A minibinder against a Bacteroidales DUF4160 domain-containing protein

The binder covers a patch of this DUF4160 domain-containing protein made of a short strand, its flanking loops and a neighbouring helix. The surface offers backbone groups for hydrogen bonding among a mix of aliphatic and charged side chains.

Target sequence: MGAVFILQGISIYIYGFDHNPPHIHVKSGDGEFTITIRDRLIEGKTSSRVIKLINTFIDEHEEELMLIWDKAQRGEKINKINR

Starting binder, 94 residues: MDRMEELLKEMPDLSEEDRKALREIFKRAREYAPGEEEMVDKIIINAVRYNFFDGILDKQVKNLRKLFEKNPEKREDKEKFLREFKEFVRRLRQ

Predicted starting complex, target first:
């Protein structure tokens, strides 16, 4: 499954059949982490720059991300987020 | 096991006074949200680890409040604790 959104070297994924609570996977040159969509709980380590960018991204797209999460758990084809 | 101890190892320059305060913060928050100790730990770790960014701190204070509100007792004590927690995390920035 491809990236839901891409920022300069930062790739954001939502996987199907993943555990709750709803979360995104973030990959960058500074490492990999997950962050929950509603609560912003982070597992893994990365730079302050990436965390700030991702938090803003989630602020802007929270409801879209929740919808994509729900579709992914149902095994449905997910659309990339447009900006 | 002990995610609090893992966090403390990540912060070798933390004063003994602040280490003691952080341990007390984990203890009190766990007591205010019985049965939610794992989530309490995750919230505090995230707030402390990313203390440089109000966006994360404010969210984690809100998350703790939601957990504390599952039990309505000691509401004033819990709000005082949340203010103290926020101030403690902000002091770590320097």
């Amino acid at each position: 499954m491809g990236a839901v959104f891409i920022l300069q070297g930062i790739s954001i994924y939502i996987y199907g059949f993943d555990h709750n609570p709803p979360h995104i996977h973030v990959k960058s040159g500074d490492g990999e982490f997950t962050i929950t969509i509603r609560d912003r709980l982070i597992e893994g380590k990365t730079s302050s720059r990436v965390i700030k960018l991702i938090n803003t991204f989630i602020d802007e797209h929270e409801e879209e991300l929740m919808l994509i999460w729900d579709k992914a758990q149902r095994g449905e084809k997910i659309n990339k987020i447009n900006r | 096991m002990d995610r609090m101890e893992e966090l403390l190892k990540e912060m070798p320059d933390l004063s003994e006074e602040d280490r003691k305060a952080l341990r007390e913060i984990f203890k009190r928050a766990r007591e205010y949200a019985p049965g939610e100790e794992e989530m309490v730990d995750k919230i505090i770790i995230n707030a402390v680890r990313y203390n440089f960014f109000d966006g994360i701190l404010d969210k984690q204070v809100k998350n703790l409040r939601k957990l504390f509100e599952k039990n309505p007792e000691k509401r004033e004590d819990k709000e005082k604790f949340l203010r103290e927690f926020k101030e403690f995390v902000r002091r770590l920035r320097q």

All structures and effects on binding here are computed, not measured.

At the start, binder N46 on helix 3 lies against the target strand, the loop carrying Y50, F52 and F53 meets the target helix, and K59, Q60 and N63 on helix 4 hydrogen bond to the backbone of target R38 to R40. Each variant is made from the best design so far, the parent, and compared with it. Mutations are always in the binder.

For M39F/Y50Q/F53T, the predicted binding verdict is unfavorable. Binder Q50 still rests on target I42 and I51 and finds new hydrogen bonds, but T53 gives up the phenylalanine's packing on target I51, K52 and N55, and F39 loses a marginal touch on target L41. Uncovering the helix may be the cost, though the mutations are not separated.

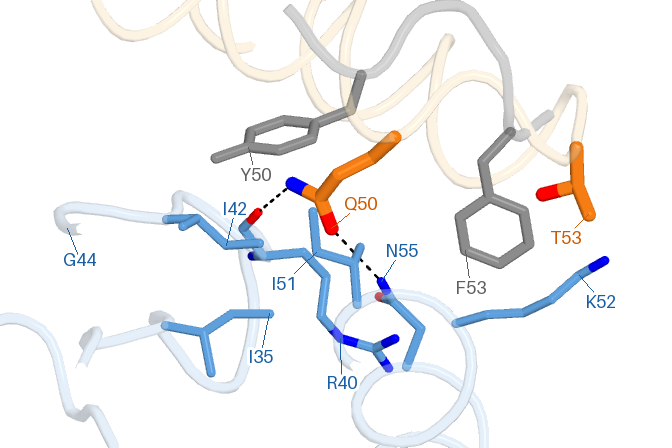
Y50Q and F53T near target I42, I51, K52 and N55, with old side chains gray, new ones orange and target residues blue. Each close-up shows one of several predicted models, with close polar atoms joined by dashes; the discussion ignores those that don't recur across predictions.

The sequence containing N46H is predicted to bind far more loosely. The asparagine packs against target L41 and I42 and hydrogen bonds to the I42 backbone, whereas with histidine the binder cannot be placed reliably. The ring probably cannot reproduce the small amide's fit against the strand.

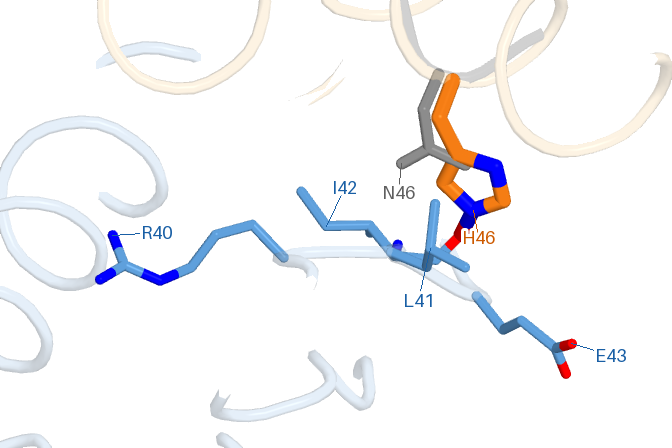
N46H beside target R40, L41, I42 and E43.

Consider I43T/N46H/F53Y: expected affinity falls sharply. Binder I43 only grazes target L41 in the parent, and F53 covers the target helix, but the variant has no dependable pose to compare. N46H did similar damage alone, and its companions do not rescue it.

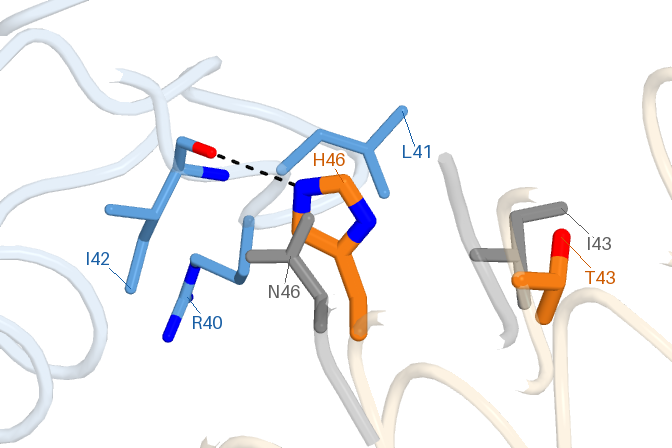
N46H and I43T with target R40, L41 and I42.

Under K62R, the modelled interaction is essentially unaffected. Neither lysine nor arginine at this helix 4 position keeps hold of the target, and the mutation is not retained.

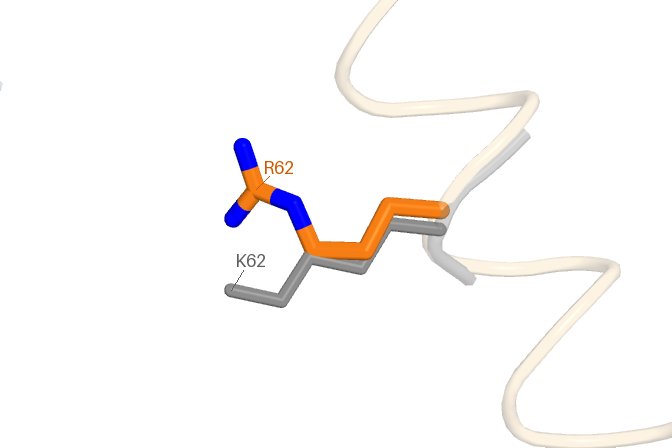
K62R, with no target residue near enough to draw.

Looking at E10N, the computed verdict is neutral. The helix 1 salt bridge to target K45 disappears, while binder K59 picks up packing on target D39. That bridge seems to contribute little, as is common for exposed ion pairs.

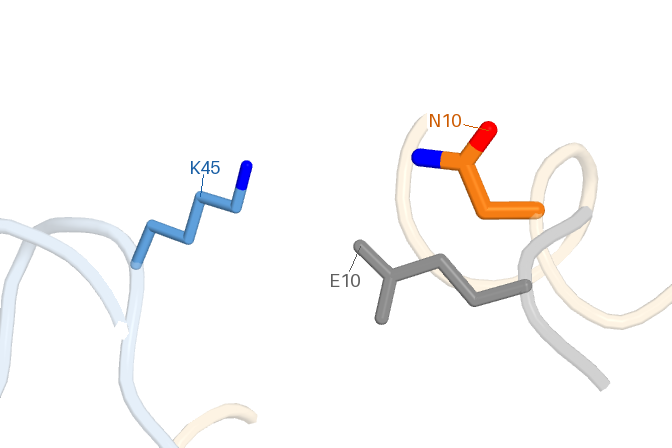
E10N and target K45.

With E10K, the binder is predicted to hold about as tightly as the parent. Reversing the charge removes the same bridge, and the one between binder R3 and target E43 goes too, among other small shifts. Helix 1 charge pairing looks dispensable, and the starting design remains the parent.

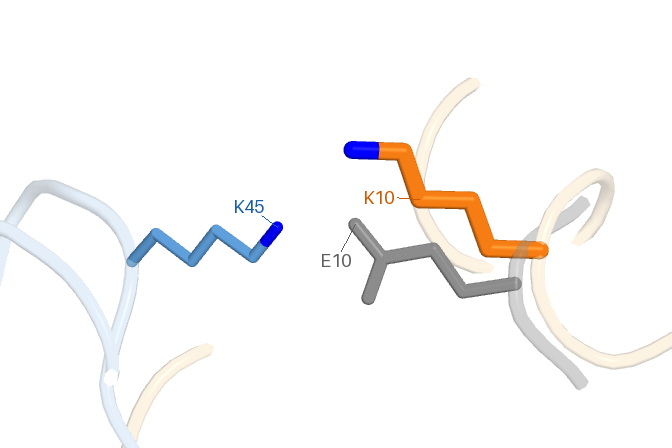
E10K and target K45.

Consider R3N/I43Y/N63Q: predicted affinity rises. Where isoleucine scarcely reached target L41, Y43 packs against target L41 and D39 and hydrogen bonds to D39. Binder N46 also gains a hydrogen bond to the target R40 backbone. Meanwhile N3 loses the salt bridge to target E43, and Q63 stays against target D39 without the former backbone bond. The tyrosine's reach and hydroxyl are a plausible source of the gain, although it is not tested alone. All three mutations enter the new parent.

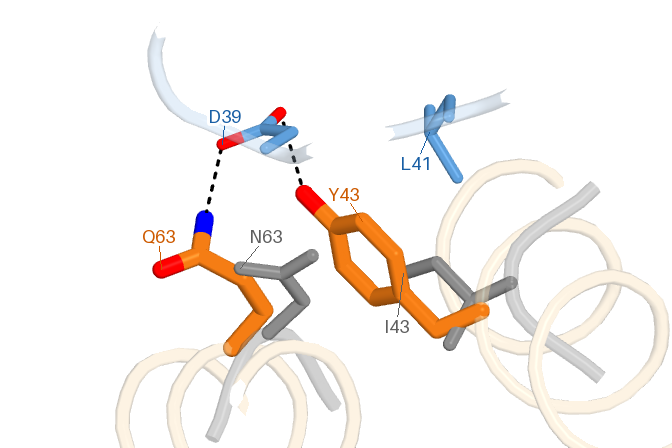
I43Y and N63Q with target D39 and L41.

Under K42H/N46V/Y50I, the modelled interaction is strongly disfavored. In the parent, K42 leans on target L41, N46 bonds to the strand backbone, and Y50 covers target I42 and I51. The variant finds no convincing placement. Valine's side chain cannot hydrogen bond, which may be part of the reason.

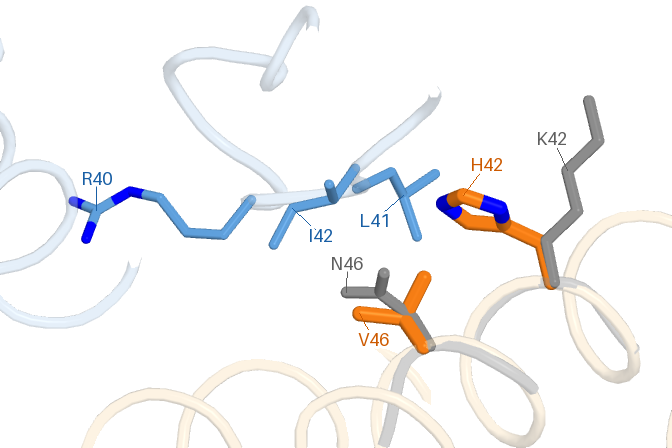
K42H and N46V overlaid on the parent's pose, with target R40, L41 and I42.

For I56R, the computed verdict is strongly unfavorable. This helix 4 isoleucine sits against target I51, and with arginine the docking becomes uncertain. A long, charged side chain is presumably hard to accommodate at this hydrophobic contact, particularly with target R40 nearby.

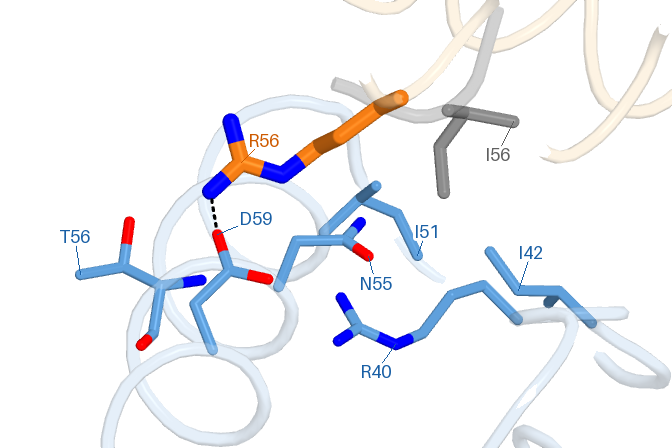
I56R among target R40, I42, I51 and N55.

The sequence containing Y43F/Y50S/I56F is expected to bind much more weakly. No reliable complex emerges, so the explanation rests on chemistry: F43 lacks the hydroxyl for bonding to target D39, serine offers little to cover target I42 and I51, and F56 may crowd target I51. Any of these could matter.

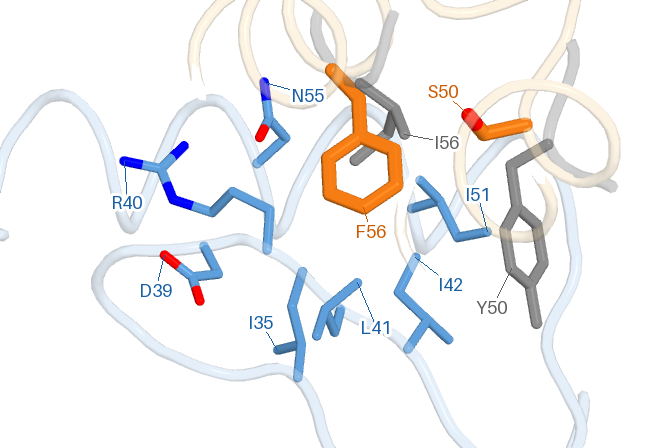
I56F and Y50S overlaid on the parent's pose, near target R40, I42, I51 and N55.

Take N46I/F53L/Q60E: computed affinity drops steeply, and the binding geometry is unresolved. Isoleucine cannot make N46's side-chain hydrogen bonds to the strand, and E60 puts a negative charge where glutamine bonded to the backbone of target D39, itself acidic. The effect of leucine on the helix packing cannot be read separately.

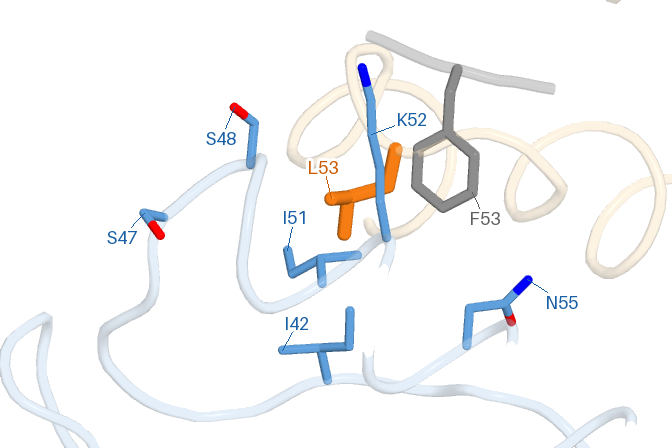
F53L overlaid on the parent's pose, near target S48, I51, K52 and N55.

Under A33E, the interaction is predicted to be much the same. This binder loop position makes no lasting contact with the target before or after, and the parent stands.

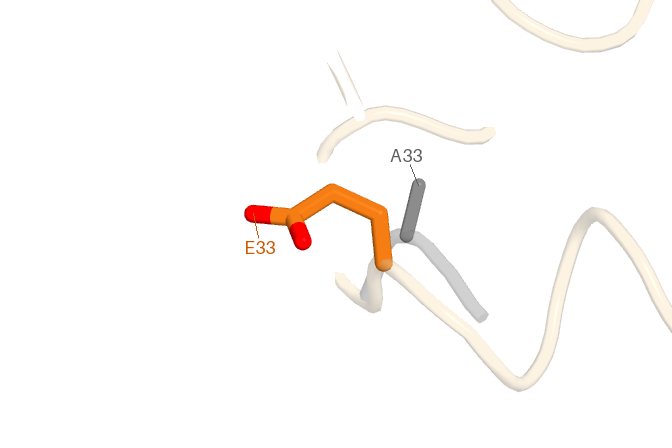
A33E, with no target residue close enough to show.

Looking at M39A/K42H/Y50R, the predicted verdict is heavily unfavorable. The mutations alter M39 and K42, both beside target L41, and put a charge where Y50 lay on target I42 and I51. That hydrophobic pair seems a poor partner for arginine, but there is no trustworthy pose to confirm it.

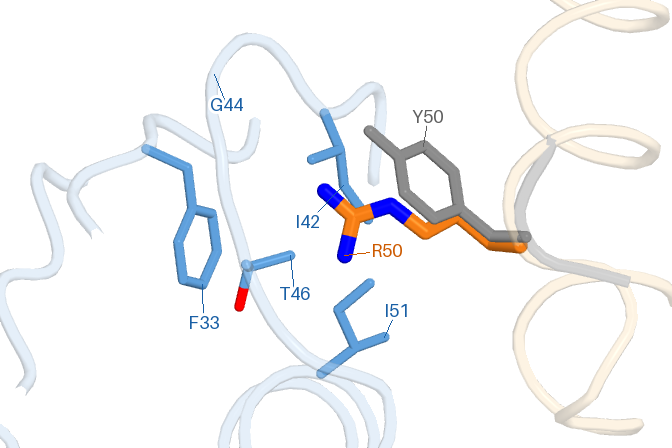
Y50R overlaid on the parent's pose, with target F33, I42, G44, T46 and I51.

With N46I/F52W/G55K, modelled binding is far looser, and the binder has no settled position. In the parent, F52 lies along target S48, I51 and K52, and G55 just brushes target N55. Larger residues might crowd that helix, but losing N46 could be explanation enough.

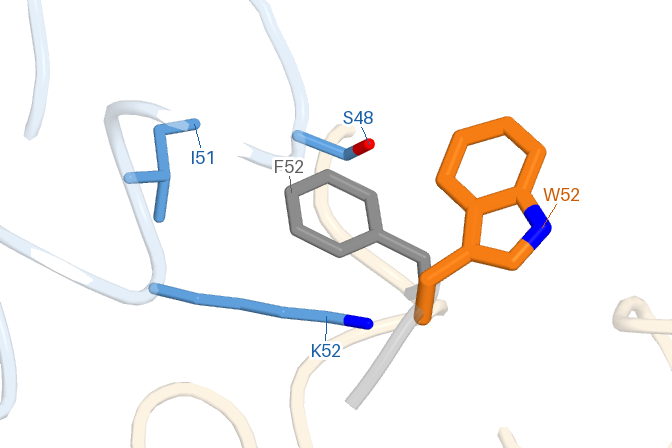
F52W overlaid on the parent's pose, with target S48, I51 and K52.

Consider M39S/Y50F/I56L: expected affinity is lowered. F50 keeps target I42 but trades target I51 for T46, and L56 also leaves target I51, moving to I42. Binder S39 makes no stable contact, and F52 slips off target K52. Even conservative changes, taken together, appear to draw packing away from the target helix.

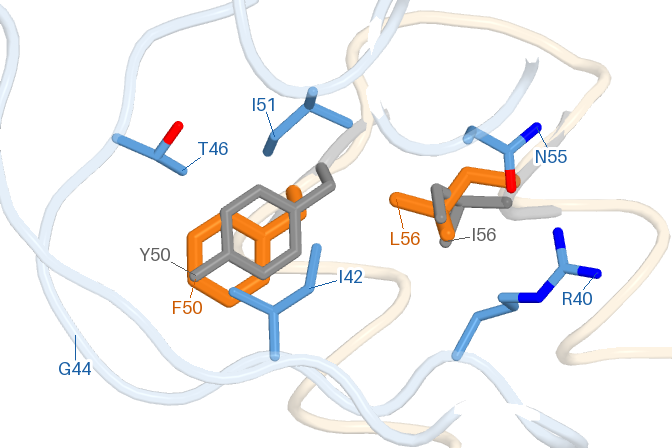
Y50F and I56L near target I42, T46 and I51.

Under F53V, the computed interaction is favored. Valine keeps the packing on target I51 and N55 while releasing K52. Binder D54 gains a backbone hydrogen bond with target N55 and binder I56 now meets target R40, although Y43 loses its packing on target D39. A compact hydrophobe may let the loop settle better. The similarly shaped but polar threonine lost this contact earlier, albeit alongside other mutations. V53 is carried forward.

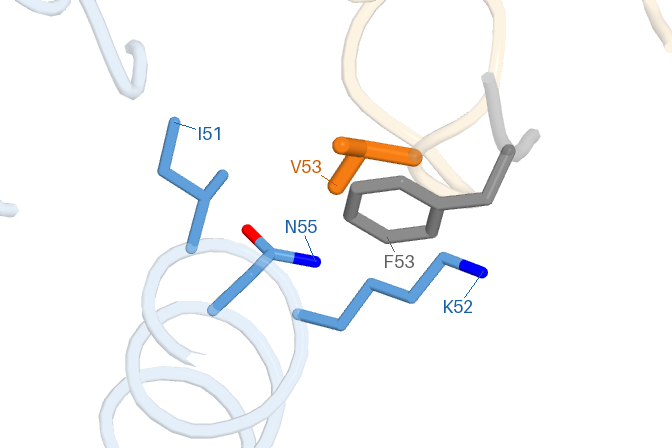
F53V with target I51, K52 and N55.

For M4A/K59I/Q60N, the predicted verdict is favorable. Binder K59 bonded to the target R38 backbone but held its positive charge close to target R40. Isoleucine sheds both the bond and the charge while still packing on target D39 and R40. N60 preserves the bond to the target D39 backbone, Y43 regains its packing on that residue, and position 4 stays out of contact. Relief of repulsion is a reasonable reading, though no variant isolates it. All three mutations join the parent.

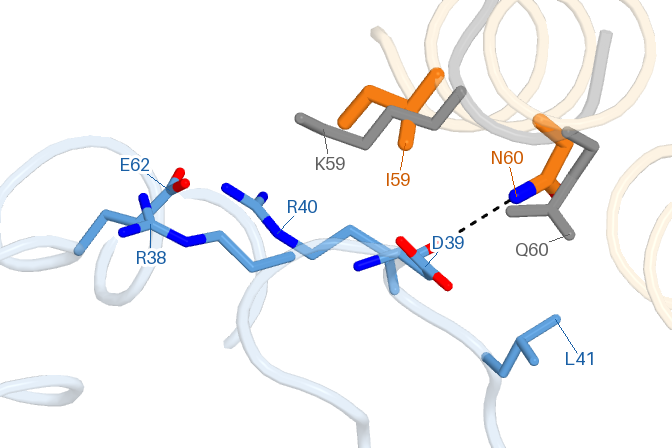
K59I and Q60N near target R38, D39 and R40.

The sequence containing K42Q/Y50M/I56W is predicted to bind far less tightly, with no well-defined complex. K42 by now hardly reaches target L41, so suspicion falls more on removing the Y50 ring from target I42 and I51, and on fitting a bulky tryptophan where I56 meets target R40.

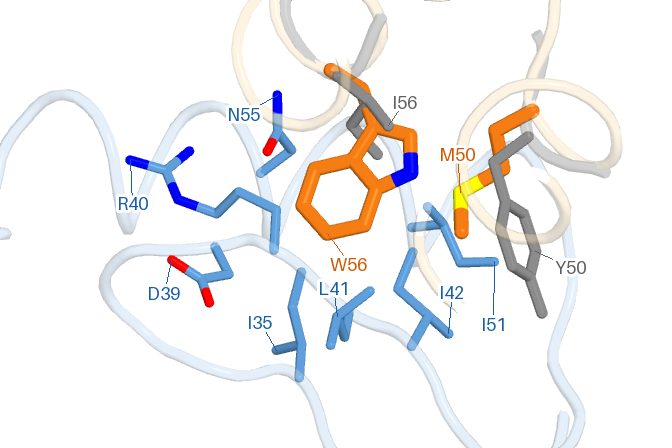
Y50M and I56W overlaid on the parent's pose, near target R40, I42, I51 and N55.

The best design carries R3N/M4A/I43Y/F53V/K59I/Q60N/N63Q. Its predicted binding is far better than that of the start, and its interface is modelled with confidence.

Final sequence: MDNAEELLKEMPDLSEEDRKALREIFKRAREYAPGEEEMVDKYIINAVRYNFVDGILDINVKQLRKLFEKNPEKREDKEKFLREFKEFVRRLRQ

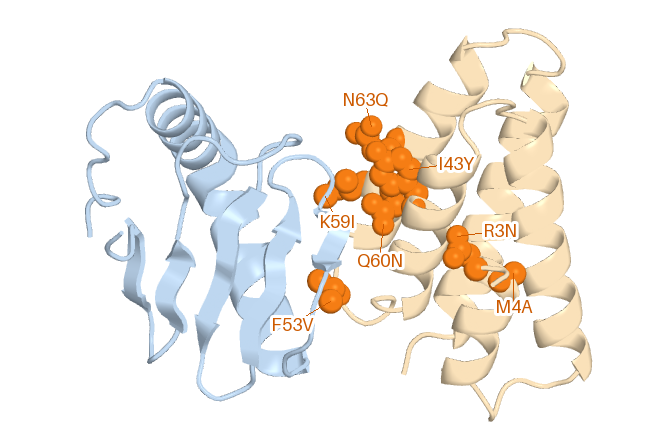
The whole final complex, with the target pale blue, the binder pale orange and side chains that differ from the start as orange spheres.

The predictions favor a binder that hydrogen bonds to the target's exposed backbone and covers the hydrophobic surface beside it. Binder N46 appears central, its small amide bonding to the backbone of target R40 and I42. Every variant replacing it fares far worse, though only histidine is tested alone. Around target D39 to L41, the favored arrangement is a tyrosine at binder position 43, an uncharged side chain at 59 and amides at 60 and 63, with the caveat that these changes arrived in groups.

Toward the target helix, the predictions favor Y50 over target I42 and I51, F52 along target S48 and K52, a compact valine at binder position 53 and isoleucine at 56. The evidence at 53 and 56 includes single mutations, whereas that for Y50 and F52 comes only from combinations. They argue against replacing N46 or Y50, putting charge or bulk at 56, and placing a positive charge beside target R40. The helix 1 salt bridges can be given up at little predicted cost.